Mutations in an antibody Fv directed at a DUF3887 protein

The target was a DUF3887 domain-containing protein from Alcaligenaceae: MNFLRNAILGLLMAGTLHGAPVLAADAAAIEAENQAIKSLLTAIENKDYQQFVEPGTSDFAKLDPAQFQAVAEQIGPRLHAGYQVQRLGDYRQQRYVFSLWKISFKDGGDELVGTLNLQDGKVGGFVLR

The starting Fv, with its heavy chain (HC) and light chain (LC) each numbered sequentially, was: VH: EVQLVESGGGLVQPGGSLRLSCAASGFTFSDYFMNWVRQAPGKGLEWVGQIYNKKFNYTTHYAESVKGRFTISRDDSKNSLYLQMNSLKTEDTAVYYCARANDGTLALDYWGQGTTVTVSS VL: DIVMTQTPLSLSVTPGQPASISCKSSQSLDKFLPDSFFNWVLQKPGQSPQRLIYEVSNRFSGVPDRFSGSGSGTDFTLKISRVEAEDVGVYYCMQSLQPYTFGQGTKLEIK

Here is the predicted structure of the unmutated complex.
Amino acid sequence: MNFLRNAILGLLMAGTLHGAPVLAADAAAIEAENQAIKSLLTAIENKDYQQFVEPGTSDFAKLDPAQFQAVAEQIGPRLHAGYQVQRLGDYRQQRYVFSLWKISFKDGGDELVGTLNLQDGKVGGFVLR
Amino acid sequence: EVQLVESGGGLVQPGGSLRLSCAASGFTFSDYFMNWVRQAPGKGLEWVGQIYNKKFNYTTHYAESVKGRFTISRDDSKNSLYLQMNSLKTEDTAVYYCARANDGTLALDYWGQGTTVTVSS
Amino acid sequence: DIVMTQTPLSLSVTPGQPASISCKSSQSLDKFLPDSFFNWVLQKPGQSPQRLIYEVSNRFSGVPDRFSGSGSGTDFTLKISRVEAEDVGVYYCMQSLQPYTFGQGTKLEIK
Repeated sequence: MNFLRNAILGLLMAGTLHGAPVLAADAAAIEAENQAIKSLLTAIENKDYQQFVEPGTSDFAKLDPAQFQAVAEQIGPRLHAGYQVQRLGDYRQQRYVFSLWKISFKDGGDELVGTLNLQDGKVGGFVLR
Repeated sequence: EVQLVESGGGLVQPGGSLRLSCAASGFTFSDYFMNWVRQAPGKGLEWVGQIYNKKFNYTTHYAESVKGRFTISRDDSKNSLYLQMNSLKTEDTAVYYCARANDGTLALDYWGQGTTVTVSS
Repeated sequence: DIVMTQTPLSLSVTPGQPASISCKSSQSLDKFLPDSFFNWVLQKPGQSPQRLIYEVSNRFSGVPDRFSGSGSGTDFTLKISRVEAEDVGVYYCMQSLQPYTFGQGTKLEIK
């Protein structure tokens, strides 16, 4: 983790990278991430396990329904009361790409960070912190 | 008032079978996951297994020590949880408790009084 | 299986003095939502177990505020600020991920 942070800082040139072309992170890939995040949070809000695992890989669908239910009982009402999501960025670890999403609640309480992995357009992993 | 009342305990020989029941009241039984926990004489608590609700297809999970010998079932119309125990061993001697899993944390938030199973020659 | 290890296994306390019980899990309990699945249970002499603390630090209704829980990841602690005679019993930590597991229990006695 620290080595990747330091290497990234070592590759960035201050000031001149503000206008550098970012590799067009495929707009379709970011749109797929947006759709996945909304689907996952909607499923948690609705307390609907099948909706939660439906966009996922077969391994994602092995999530214990008891854990899903407990999470949905804890944060579902907060999502229902209102929330916003903001993409914070992404990183690569081994062969996987992870996107980070800030979840802010209208109730003014603690925010969460969602970490999302997609594999061929399907949800491979989703963790809330 | 949430109540859980176990019954069906007794004396049984090794290799025998016994069926425990737990009658539930004071809450919507069909919404909750339910558990069996046991306590051997002078020992600590040991989780036996859990059954999910209808929404999750009544999926069951068991401690390794009882897999293949014990079966958890429920009848939501009777507000009842069951434990079928087969091929009983002396190490199955214990007080057996029925316990409800809290729907937000899965903590065991209400427990019955227990029913005693003695497996002895 | 996640092994839950309590220390001490027995504790003798003068009334009015504090008590502290440690529980360590063999794996981090920081899963889908961190620390949501760690709990404490009390069994008073001659009684069934009863709920005490959920989500590491939250008291169930009716639990006196002299009980407090803390910890994260693999290391958890239950504290009683001033032990009373009614606090005697066996305290179990437990985790509610599948399969559920309990600590060995800590017997609290009054000196």

All structures and effects described here came from computation, and none was measured in the laboratory.

The first candidate carried HC G104L in CDR-H3, where the backbone of Gly104 formed a hydrogen bond with target Gln74. Predicted affinity was lower, and the starting Fv remained the parent sequence. The mutant could not be placed reliably on the target, so its contacts were unknown. Glycine takes up little room and allows unusual backbone angles, and the loop may have needed either property to approach the target helix.

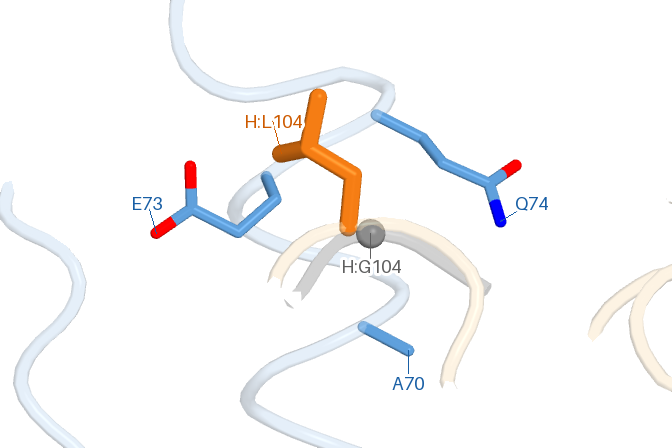
HC G104L laid onto the parent pose near target Ala70, Glu73 and Gln74, with the old side chain gray, the new one orange and target residues blue. Here and below, any dashes link polar atoms that lie close in one sampled model; some don't hold up in repeat predictions, and the text doesn't count them.

In CDR-H2, HC F56Q replaced a phenylalanine that rested against target Tyr49, Pro65 and Gln69. The result was a predicted loss, and the mutation was dropped. No dependable model of the complex emerged, but a flexible, polar amide was probably a poor partner for the tyrosine and proline rings of this patch.

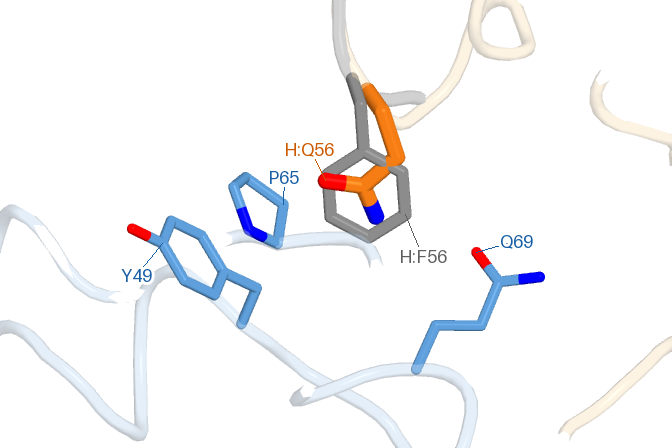
HC F56Q laid onto the parent pose, with target Tyr49, Pro65 and Gln69.

HC F56G removed the same side chain altogether from its place against target Tyr49, Pro65 and Gln69. This too lowered predicted affinity, and Phe56 was kept. The binding mode was again uncertain. Glycine offered no side chain to cover the patch and may also have loosened the loop.

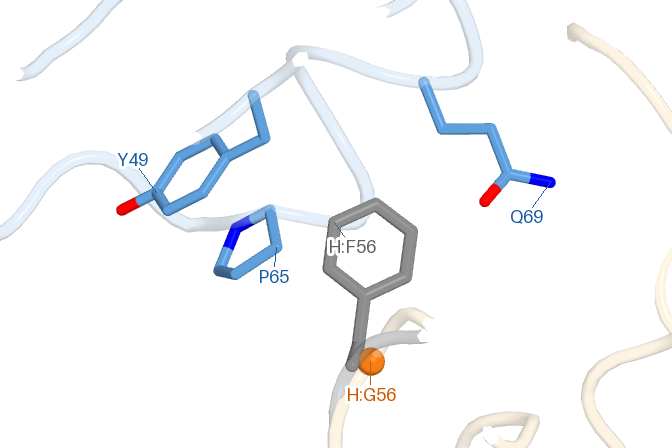
HC F56G laid onto the parent pose, with target Tyr49, Pro65 and Gln69.

The next candidate, LC P34I, altered a CDR-L1 proline that lay against Arg129 at the end of a target strand. It gave a predicted loss and was set aside. With no trustworthy placement, contacts could not explain the result. Since both residues are nonpolar, one possibility was that the proline ring mattered for holding the loop in shape beside the strand.

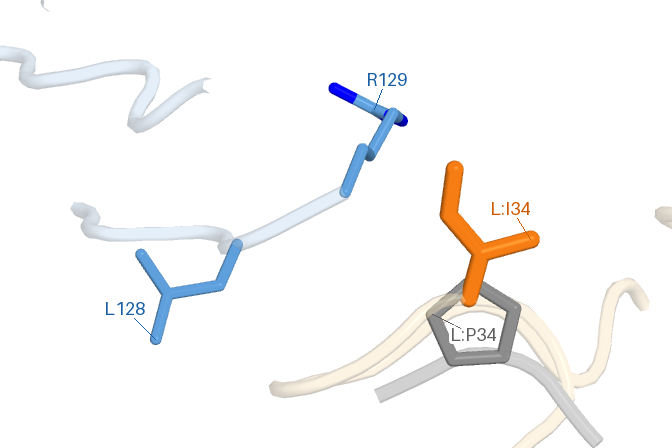
LC P34I beside target Leu128 and Arg129.

LC L97N changed a CDR-L3 leucine that leaned on target Gln67. Predicted affinity was much higher, and this candidate became the parent sequence. Asn97 formed a hydrogen bond with Gln67, and further bonds appeared from the backbone of LC Ser96 to Gln67 and from HC Lys55 to target Gln69. Leucine could cover the glutamine amide but could not bond to it. Asparagine, similar in size, probably satisfied that polar group and let the neighboring backbone settle against it.

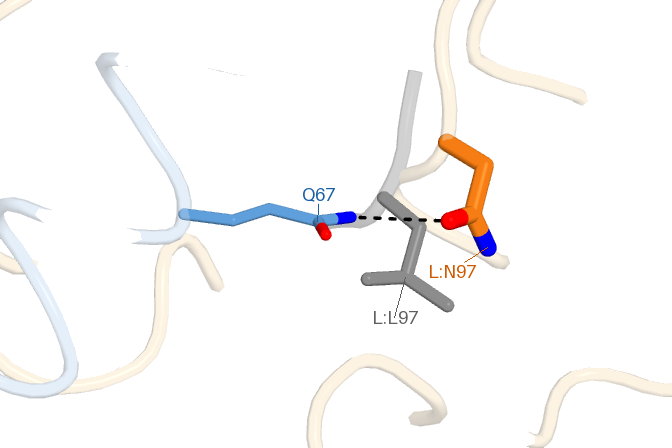
LC L97N beside target Gln67.

HC G104L was then made in the new parent sequence, in which the glycine backbone still bonded to target Gln74. The predicted loss was large, and glycine stayed. Once more the complex could not be modelled with confidence. The improvement in CDR-L3 had apparently done nothing to relieve the need for a small or flexible residue here.

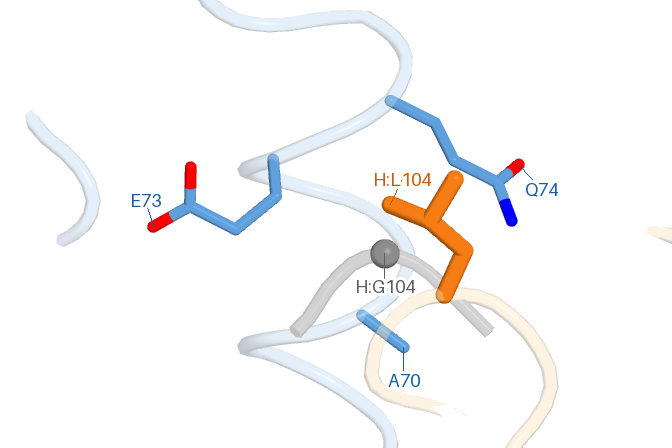
HC G104L near target Ala70, Glu73 and Gln74.

At the adjacent position, HC D103L replaced an aspartate that sat close to another negative charge, target Glu73. A predicted gain followed, and the mutation was carried forward with LC L97N. Leu103 made only glancing contact with target Gln69, Ala70 and Glu73. The benefit therefore seemed to come from the relief of charge repulsion more than from any new packing.

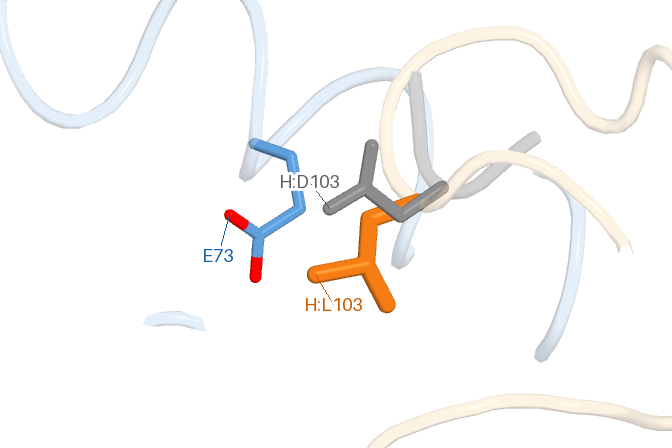
HC D103L beside target Glu73.

LC F37W enlarged a CDR-L1 aromatic residue that, in the current parent sequence, touched target Gln67 and Ala70. Predicted affinity rose, and this mutation also joined the parent sequence. Trp37 kept those contacts and extended to target Val71. The broader indole ring probably covered more of the helix face, where alanine and valine offered a nonpolar surface.

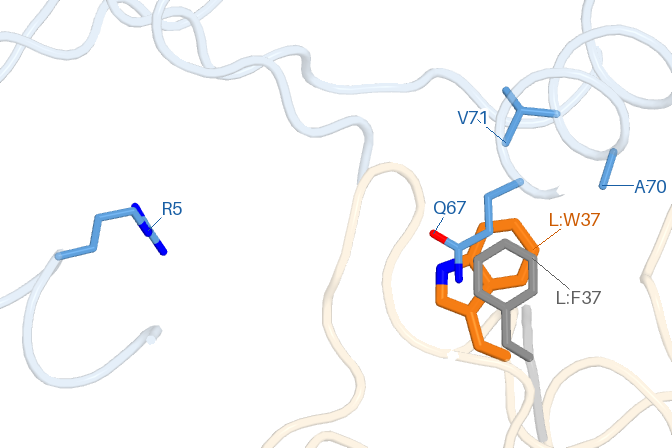
LC F37W with target Arg5, Gln67, Ala70 and Val71.

HC F56L returned to the phenylalanine that lay across target Tyr49, Pro65 and Gln69. Predicted affinity was essentially unchanged, so the parent sequence was retained. Leu56 contacted target Pro65 and Ala66. Elsewhere, HC Tyr52 lost its contact with Pro65, while LC Phe32 gained packing against target Leu128. Taken with the glutamine and glycine candidates, which had been made in an earlier background, this suggested that the position needed nonpolar bulk but not necessarily an aromatic ring.

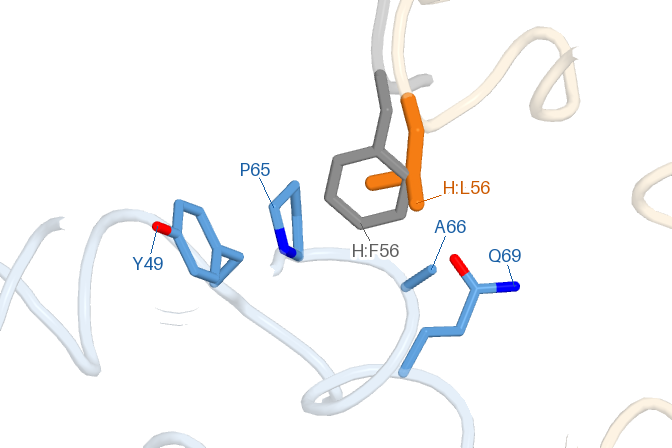
HC F56L with target Tyr49, Pro65, Ala66 and Gln69.

LC F32Y added a hydroxyl to a CDR-L1 ring nestled among target Ile44, Phe52, Leu63, Phe68, Val71 and Phe126. The backbone of Phe32 also formed a hydrogen bond with that of target Leu128. The candidate showed a predicted loss and was not kept. The Fv shifted on the target, leaving Tyr32 against Leu128 alone. LC Leu33 parted from target Val71 and Leu128, and LC Pro34 from target Val127. The hydrophobic pocket probably had neither room nor a bonding partner for the hydroxyl, so that a small addition disturbed a whole stretch of the loop.

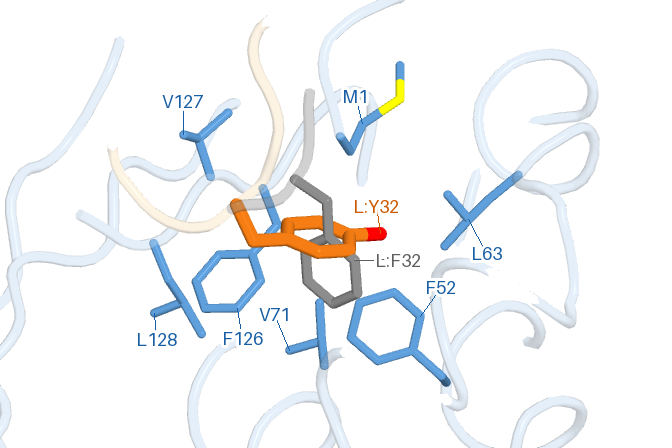
LC F32Y with target Met1, Phe52, Leu63, Val71, Phe126, Val127 and Leu128.

HC L103K put a positive charge in place of the leucine that grazed target Gln69, Ala70 and Glu73. There was no appreciable change in predicted affinity, and leucine remained. Lys103 lay against Glu73, but no salt bridge was modelled. The similar showing of leucine and lysine supported the view that what counted here was the absence of a negative charge.

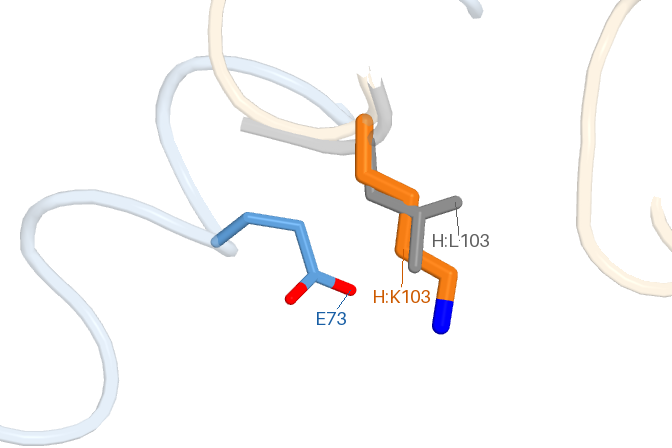
HC L103K beside target Glu73.

With LC N97Y, a large aromatic residue replaced the asparagine that was hydrogen bonded to target Gln67. Predicted affinity fell, and Asn97 was retained. Tyr97 touched Gln67 without bonding to it, and contacts changed across the interface. HC Tyr52 gained packing against target Asp64, while LC Leu33 touched target Gln74 and LC Ser36 bonded to it. Contacts were lost between HC Tyr52 and target Pro65, HC Leu106 and target Gln67, and LC Phe32 and target Ile44. As with the original leucine, simply covering the glutamine seemed to be worth less than pairing with its amide.

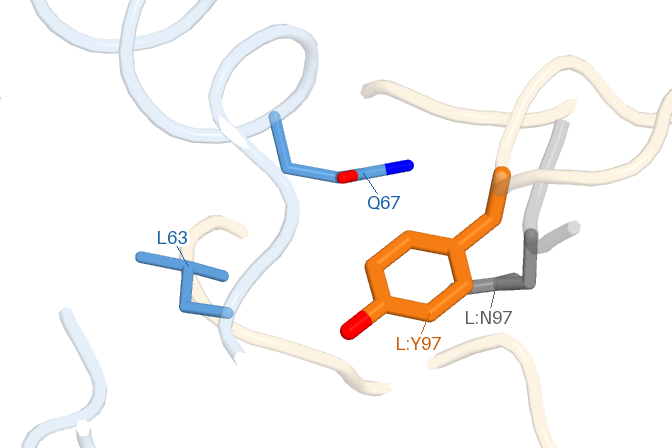
LC N97Y with target Leu63 and Gln67.

HC Y52N shortened a CDR-H2 tyrosine that formed a hydrogen bond with target Asp64 and rested on Pro65 and Ala66. This brought a predicted loss, and the parent sequence stood. Asn52 only brushed Pro65. Although asparagine can donate a hydrogen bond, it was probably too short to reach the aspartate or to cover the start of the helix.

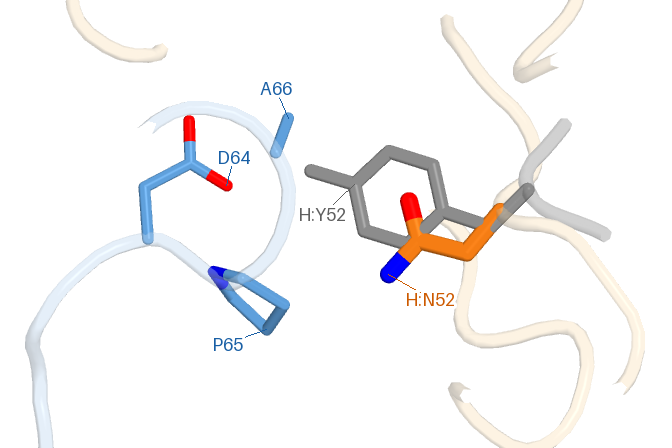
HC Y52N with target Asp64, Pro65 and Ala66.

HC Y52R exchanged the same tyrosine, with its bond to target Asp64 and its contacts with Pro65 and Ala66, for a long basic residue. Predicted affinity was much lower, and the mutation was discarded. Arg52 did form a salt bridge with Asp64, but it did not reproduce the packing of the ring. HC Phe56 traded target Tyr49 for Ala66, HC Phe33 lost target Gln69, and HC Lys55 lost its hydrogen bond to the backbone of target Lys47. The charge pair apparently could not repay the disruption around it.

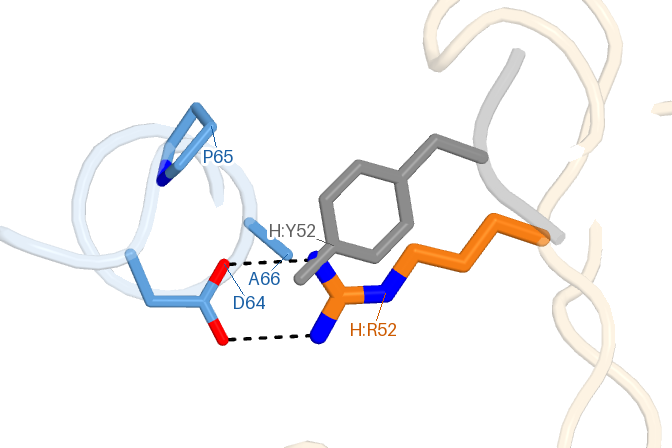
HC Y52R with target Asp64, Pro65 and Ala66.

The best candidate overall combined LC L97N, HC D103L and LC F37W. Its interface was modelled with confidence, and its predicted affinity was much higher than that of the starting Fv. Its sequence was: VH: EVQLVESGGGLVQPGGSLRLSCAASGFTFSDYFMNWVRQAPGKGLEWVGQIYNKKFNYTTHYAESVKGRFTISRDDSKNSLYLQMNSLKTEDTAVYYCARANLGTLALDYWGQGTTVTVSS VL: DIVMTQTPLSLSVTPGQPASISCKSSQSLDKFLPDSWFNWVLQKPGQSPQRLIYEVSNRFSGVPDRFSGSGSGTDFTLKISRVEAEDVGVYYCMQSNQPYTFGQGTKLEIK

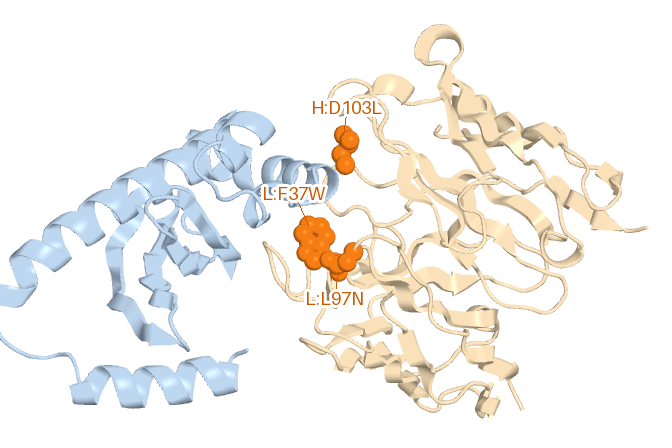
The final complex, with the target pale blue, the Fv pale orange and the side chains that differ from the start as orange spheres.

Taken together, the predictions favored a binder that matched the mixed surface of the target helix from Pro65 to Gln74 and filled the hydrophobic pocket beside it. On the light chain, this meant phenylalanine at position 32 for the pocket, proline at 34 beside the terminal strand, and the broad ring of tryptophan at 37 over target Ala70 and Val71. A compact amide at LC 97 was the preferred partner for target Gln67. On the heavy chain, the predictions favored tyrosine at 52 for both hydrogen bonding and packing, a sizeable nonpolar residue such as phenylalanine or leucine at 56, and glycine at 104 next to target Gln74. Leucine and lysine served about equally at HC 103.

The predictions argued against a negative charge near target Glu73, a hydroxyl on the ring in the pocket, and side chains that covered target Gln67 without bonding to it. They also disfavored branched aliphatic residues in place of HC Gly104 or LC Pro34, the loss of nonpolar bulk at HC 56, and giving up the ring of HC Tyr52, even in exchange for a salt bridge.